The most distinctive residue at this site is a phenylalanine on one of the target's strands, with a lysine on a neighbouring helix. The target is a fungal (Dikarya) type II haloacid dehalogenase, possibly a single domain of it, and the binder is a 70-residue minibinder. All structures and binding changes here are computed predictions, not observations.

Target: MPISLAPGTAEALIFDLMGTCCDWKSGIVSTLAQTSSLQALSDTDRSRLANDWRSGFFGEIHARFESGAPPEDIDVTHRRVLDRILAQRGLDTTTEEERRILVQRWHEQLAWPDAIDAIQRLKEKYMVVVLANGTTRLQLDIVKSSRIPFHTLFSSQLLQLTKPDPAIYHKALELLQIPPEKSIMVAAHAYDLRAAKKVGMNTVYIKRDTEDLNEDMDQVRSEVDVFFEGSAGDRGPMEKLADLLLSF

Starting binder: SKAIEEVKEAAEEGIKELEKLEKEILEEMEKSGIKDSKLKAIVIDAVEIAIQKVKLTAVWTIKAIKRAEQ

Modelled complex:
Amino acid sequence: MPISLAPGTAEALIFDLMGTCCDWKSGIVSTLAQTSSLQALSDTDRSRLANDWRSGFFGEIHARFESGAPPEDIDVTHRRVLDRILAQRGLDTTTEEERRILVQRWHEQLAWPDAIDAIQRLKEKYMVVVLANGTTRLQLDIVKSSRIPFHTLFSSQLLQLTKPDPAIYHKALELLQIPPEKSIMVAAHAYDLRAAKKVGMNTVYIKRDTEDLNEDMDQVRSEVDVFFEGSAGDRGPMEKLADLLLSF
Amino acid sequence: SKAIEEVKEAAEEGIKELEKLEKEILEEMEKSGIKDSKLKAIVIDAVEIAIQKVKLTAVWTIKAIKRAEQ
């Protein structure tokens, strides 16, 4: 056999963590329901607050990136967005301790049902790492609570760079000692994959019902190299991704 | 380049063949009285994975051709 005719064989899978691999929303909604000052909120109100908190967080991160603001602890960003939402809704009686507990809940997340086994299978053939905005402590707490068996993680704090700056993707590739074409970025966020594509990485979109609520999925499908979502047979998108990548 | 266009054309043809195969398998399952939604989902997922494999292989091949032509 001459050299392999699989010309772009990947060596590393680089995963976004929160939302992509982990269910952040269930824990946040549960903690909102257990917050005494917020007991009057309906299930629908709590769901909307959680979505607005997540959306506001992304808005804050993107605005800070665009304005050149220095990196900050994600817990600080989460708290600022929470305080703004509570004020806007007239929920000012929520105590400092309740707010602290709500912000801390982002540190404990369950894996999506398809994530653990898919990652364990993929590790047999690929380097499997996290690249995620946030402190190293936040990312470690999430990995610990989700029990997803990644090989390692690169936090934006550790790298001293933030998504979607092209430099953070280049830095991760430098540390892995691979060119962009031997890497695959996996995320449930189109902005992340757009940035990774500009760096020359292969891109996989994993659709999660809690993520990218305002993105056009037809556009996302056209932009990425691979697109997976759940199916009628209860197979999750990461299970399908593992089947694909292990078939090479 | 001409090589890149040939890869794209081959990938498009392969995808069309897989879509046709999916339709034929599902139609034969229906004709045979197989209505189990989980069995149909297995076929749909398998064809979806095959289509994604054709697409990703084409992407990797095109990238390799571009590097060789630079």

Those two target residues are Phe228 and Lys240, and the binder's second helix lies across them. Each mutant is built on, and compared with, the best design so far, called the reference.

## Mutant 1: A41G

It would seem that A41G leaves predicted affinity for the target higher. Binder Ala41 rests against the target's loop residue Ala232, whereas glycine only grazes Ala232 and Gly233. Dropping the methyl may give the loop room, though the contacts offer no clear explanation, and binder Arg67 even loses its salt bridge to target Glu181. This becomes the reference.

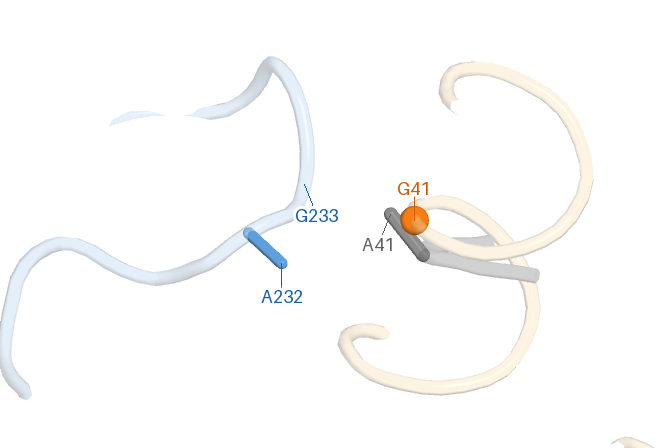
A41G beside target Ala232 and Gly233, with the old side chain gray, the new one orange and target residues blue. These views use one predicted model apiece and draw its polar contacts as dashes; the text counts only contacts that most of the models share.

## Mutant 2: E48D+W60F+K66E

With E48D+W60F+K66E, computed affinity rises. Binder Asp48 keeps the contact with target Phe228 and the salt bridge to Lys240. Binder Trp60 touches target Thr9 and Phe248 and hydrogen-bonds to Asn202; phenylalanine instead lies against Leu5, Ala6, Pro7 and Asn202, a plausible home for a nonpolar ring. Binder Leu56 also gains target Pro7, while position 66 makes no lasting contact either way. Credit cannot be divided here, and all three replacements carry forward.

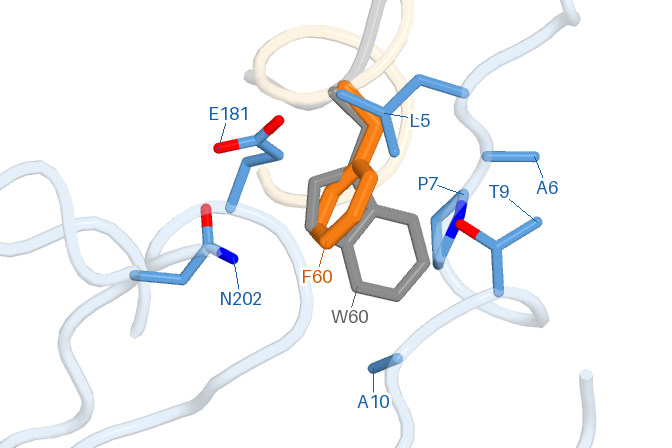
W60F with target Leu5, Ala6, Pro7 and Asn202.

## Mutant 3: I49Y+F60L

In the I49Y+F60L variant, the binder's modelled hold is much weaker. Binder Ile49 spans target Phe228, Lys240, Asp243 and Leu244, but tyrosine keeps only the last two. Binder Leu60 trades the ring's contacts for target Gly8, and binder Asp48 loses both Phe228 and Lys240. Either replacement could be unseating the helix, and neither is kept.

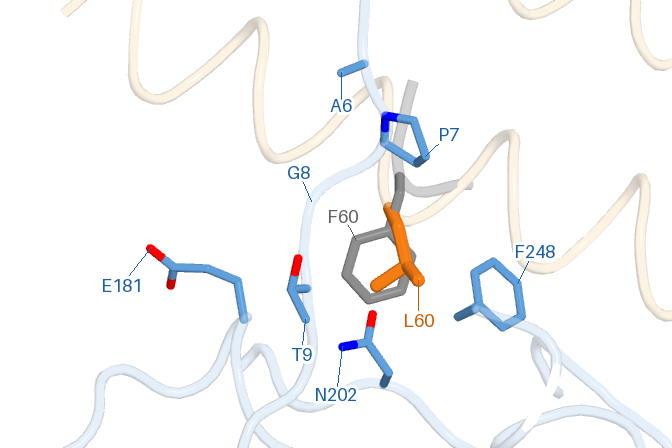
F60L near target Pro7, Gly8 and Asn202.

## Mutant 4: I49F+V59R+F60T

I49F+V59R+F60T greatly weakens predicted binding. The mutant has no reliable placement, so only the old contacts can guide us. It enlarges the binder's central Ile49, puts a charge where Val59 meets target Asp225, and removes the ring at 60. Any attraction between arginine and Asp225 is apparently insufficient.

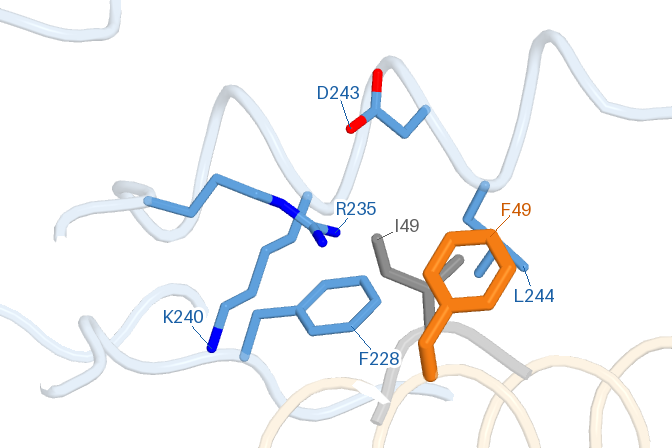
I49F with target Phe228, Lys240, Asp243 and Leu244.

## Mutant 5: K63L+R67E

It seems that K63L+R67E binds far less strongly than the reference in the prediction. Binder Lys63 touches target Leu5 and hydrogen-bonds to Asn202; leucine cannot make that bond and meets Glu181 instead. Binder Arg67 brushes target Ile3, Leu5 and Glu181, while glutamate stays clear, perhaps repelled by Glu181. Binder Leu56 and Phe60 also lose contacts with the target's N-terminal stretch.

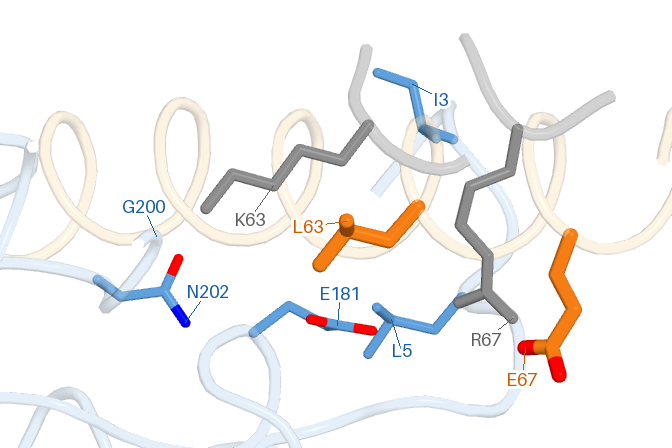
K63L+R67E near target Leu5, Glu181 and Asn202.

## Mutant 6: D45K+L56A

The D45K+L56A variant shows sharply reduced predicted binding. Its position on the target is uncertain. In the reference, binder Asp45 hydrogen-bonds to target Ser231 and pairs with Lys240, which a lysine would likely repel. Binder Leu56 sits among target Pro7, Val226 and Phe248, a space alanine probably underfills. Either could account for the drop.

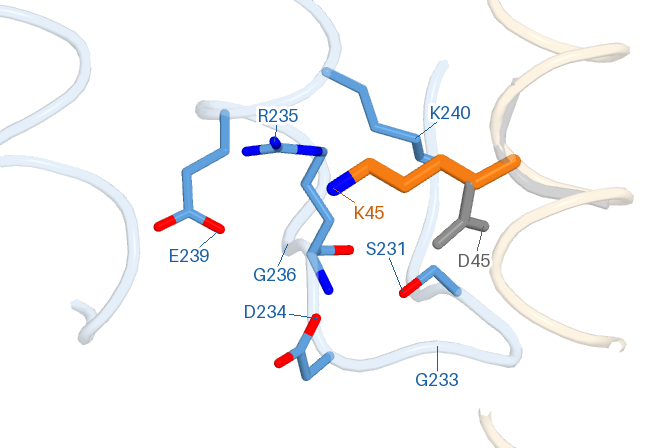
D45K near target Ser231 and Lys240, with the mutant laid onto the earlier design's pose.

## Mutant 7: D48E+L56Y+F60E

It would seem that D48E+L56Y+F60E leaves computed affinity far lower. Binder Glu48 retains the salt bridge to target Lys240. Binder Tyr56 keeps target Val226 and Phe248 but exchanges Pro7 for Asn202, and Glu60 abandons the ring's patch for a backbone hydrogen bond to target Gly8. Lost nonpolar packing may matter, and a new salt bridge from binder Lys63 to target Asp225 does not rescue the mutant.

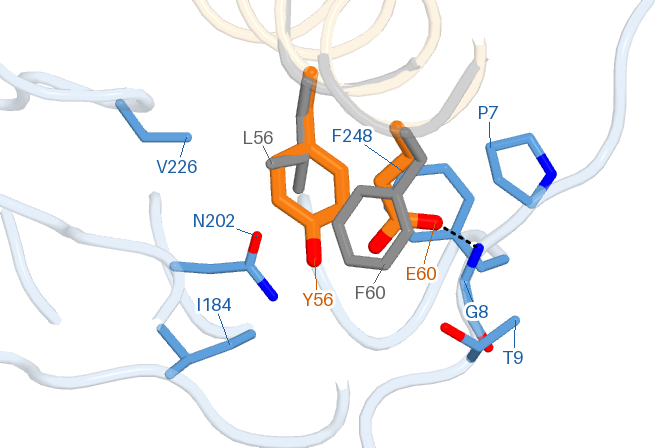
F60E and L56Y with target Pro7, Gly8, Asn202, Val226 and Phe248.

## Mutant 8: D45Y

With D45Y, predicted affinity falls. The binder's tyrosine hydrogen-bonds to target Arg235 and Asp243, but gives up aspartate's bond to Ser231 and salt bridge to Lys240. Binder Ile49 also loses target Asp243 and Leu244, and binder Lys53 its bond to Ser247. As a lone replacement, this suggests that a small acid suits the spot better than a bulky ring that disturbs its neighbours.

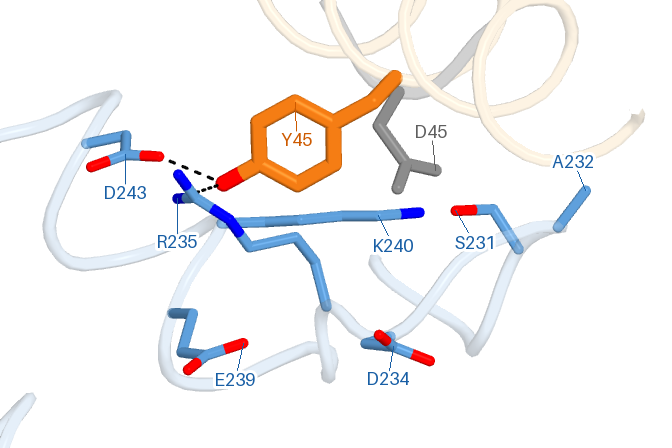
D45Y with target Ser231, Arg235, Lys240 and Asp243.

## Mutant 9: L56A+F60H

In the L56A+F60H variant, the computed hold on the target is far weaker. No dependable bound arrangement emerges. Binder Leu56 and Phe60, one turn apart, both lean on target Pro7 in the reference. Shrinking one and making the other more polar probably erodes a shared hydrophobic patch.

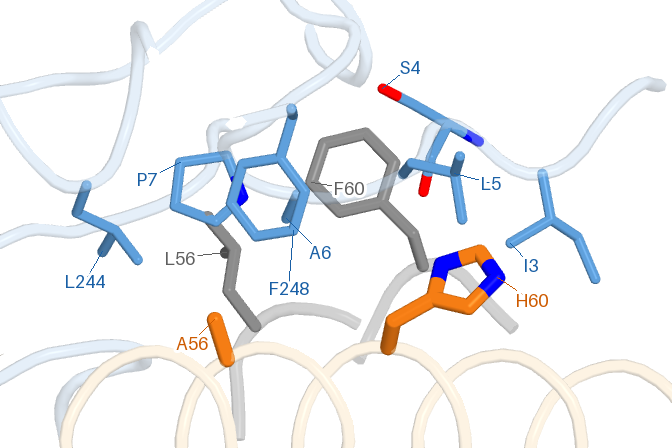
F60H and L56A near target Leu5, Ala6, Pro7 and Phe248.

## Mutant 10: I49E+K63S

I49E+K63S severely weakens modelled binding. Again the binder cannot be placed with confidence. Glutamate at binder position 49 would bring a charge next to target Phe228, Leu244 and the acidic Asp243, and serine at 63 is probably too short to reach target Asn202 as lysine does.

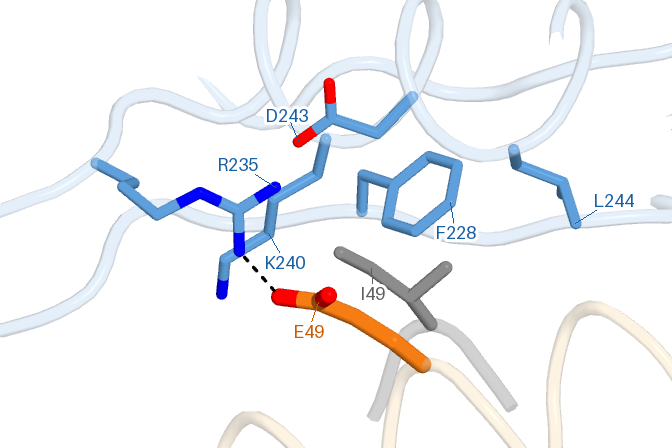
I49E with target Phe228, Lys240, Asp243 and Leu244.

## Mutant 11: S37N+Q52R+K53Y

It seems that S37N+Q52R+K53Y has much lower predicted affinity than the reference. With its placement unresolved, the old contacts are the only clue. Binder Ser37 just skims target Ala232. Binder Gln52 lies over target Val226 and Phe228 and hydrogen-bonds to the Phe227 backbone, while binder Lys53 runs along target Leu244 and Phe248 and bonds to Ser247. Those two have more to lose, so they are the likelier causes.

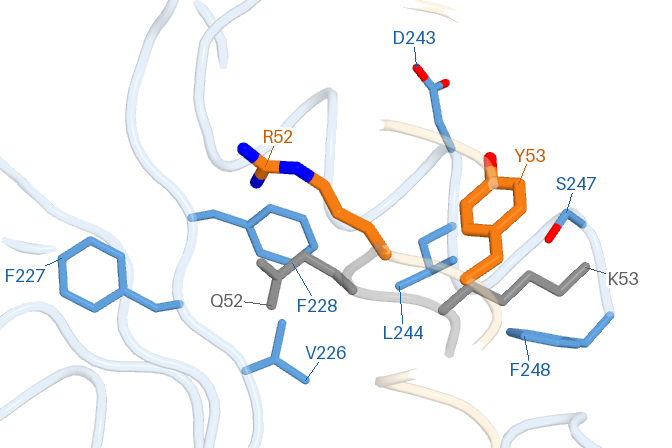
Q52R and K53Y near target Val226, Phe227, Phe228, Ser247 and Phe248.

## Mutant 12: Q52P

The Q52P variant shows greatly reduced binding in the calculation. The binder's proline still touches target Val226 and Phe228 and adds Leu244, but cannot donate glutamine's hydrogen bond to the Phe227 backbone. Binder Asp45 switches its salt bridge from target Lys240 to Arg235, and binder Asp48 leaves Phe228. Proline also tends to kink helices, so the missing bond may be only part of the cost.

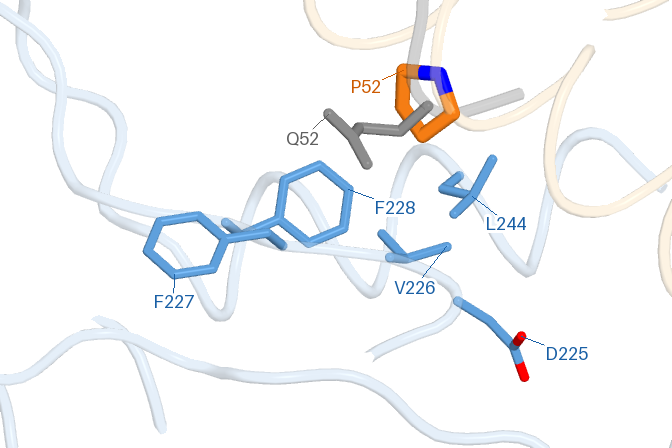
Q52P with target Val226, Phe227, Phe228 and Leu244.

## Mutant 13: I42Q+I44R

It would seem that I42Q+I44R leaves predicted affinity higher. Binder position 42 goes from no lasting contact to a light touch on target Gly233, while position 44 gives up its contact with target Ala232. That hardly explains the gain, though polar side chains may suit this rim better than isoleucines. Both replacements join the reference.

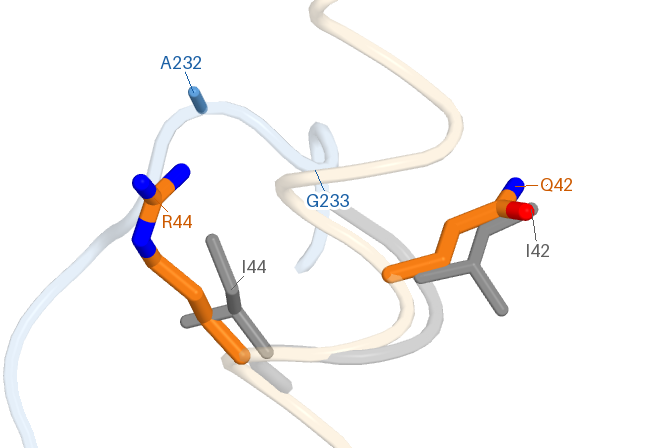
I44R and I42Q beside target Ala232 and Gly233.

## Mutant 14: G14R+T57K

With G14R+T57K, computed affinity stays about where it was. Position 14, on the binder's first helix, has no steady target contact before or after. Binder Thr57 grazes target Pro7 and Phe248, and lysine settles against Phe248; binder Phe60 gains Phe248 but loses Ala6. The reshuffle brings no clear advantage, so the reference stands.

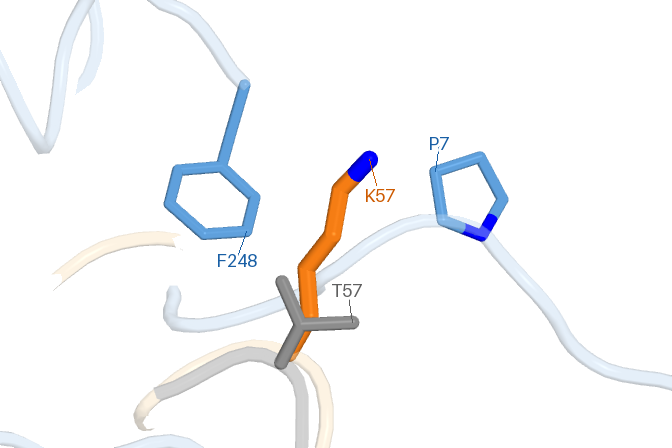
T57K with target Pro7 and Phe248.

## Mutant 15: D48E

In the D48E variant, the predicted hold is weaker. The binder's glutamate keeps target Phe228 and the Lys240 salt bridge, and adds both packing against Lys240 and a hydrogen bond to the Glu229 backbone. The contacts therefore don't explain the loss; perhaps the longer chain costs more to immobilize. This isolated reversal supports keeping Asp48, and hints that it helped in mutant 2.

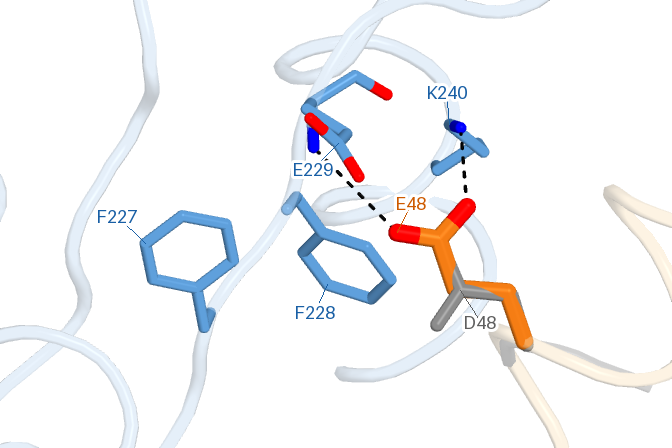
D48E with target Phe228, Glu229 and Lys240.

## Mutant 16: Q52V+K53Y+L56V

Q52V+K53Y+L56V drastically weakens predicted binding. The calculation settles on no trustworthy complex. Binder Val52 cannot make glutamine's bond to the target's Phe227 backbone, Tyr53 replaces the flexible lysine that reaches target Ser247, and Val56 offers less reach toward target Pro7, Val226 and Phe248. Their separate effects are unknown.

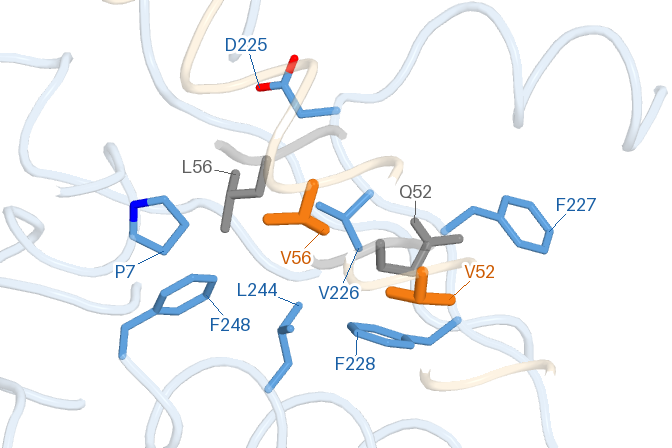
Q52V and L56V with target Pro7, Val226, Phe227, Phe228 and Phe248.

## What this target wants

The best design overall is mutant 13, carrying A41G+I42Q+I44R+E48D+W60F+K66E. It is predicted to bind far better than the starting binder, with a confidently modelled interface.

Final binder: SKAIEEVKEAAEEGIKELEKLEKEILEEMEKSGIKDSKLKGQVRDAVDIAIQKVKLTAVFTIKAIERAEQ

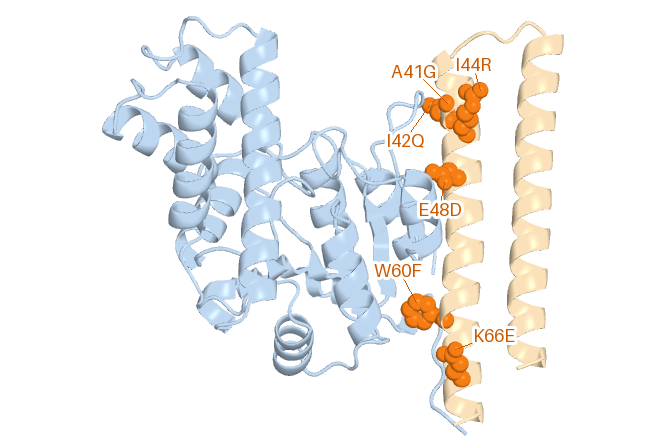
The final complex, with the target pale blue, the binder pale orange and side chains that differ from the start as orange spheres.

The predictions favor a nonpolar stripe along the binder's second helix: Ile49 against target Phe228 and Leu244, Leu56 among Pro7, Val226 and Phe248, and Phe60 on Leu5, Ala6 and Pro7. Every mutant that alters this trio scores much worse, although each carries several replacements, so the individual preferences remain inferences.

Around that stripe, they favor short acids at binder positions 45 and 48, both paired with target Lys240. Binder Gln52, Lys53 and Lys63 supply hydrogen bonds to the target's Phe227 backbone, Ser247 and Asn202, respectively. At the ends, binder Lys38 and Arg67 form salt bridges with target Asp234 and Glu181. Beside the target's Ala232 loop, glycine is preferred to alanine at binder position 41, and the polar pair Gln42 and Arg44 to isoleucines.

The clearest things to avoid, each tested alone, are tyrosine at binder position 45, glutamate at 48 and proline at 52. All three make new contacts yet lower predicted affinity, so an added contact is not in itself a reason to keep a replacement.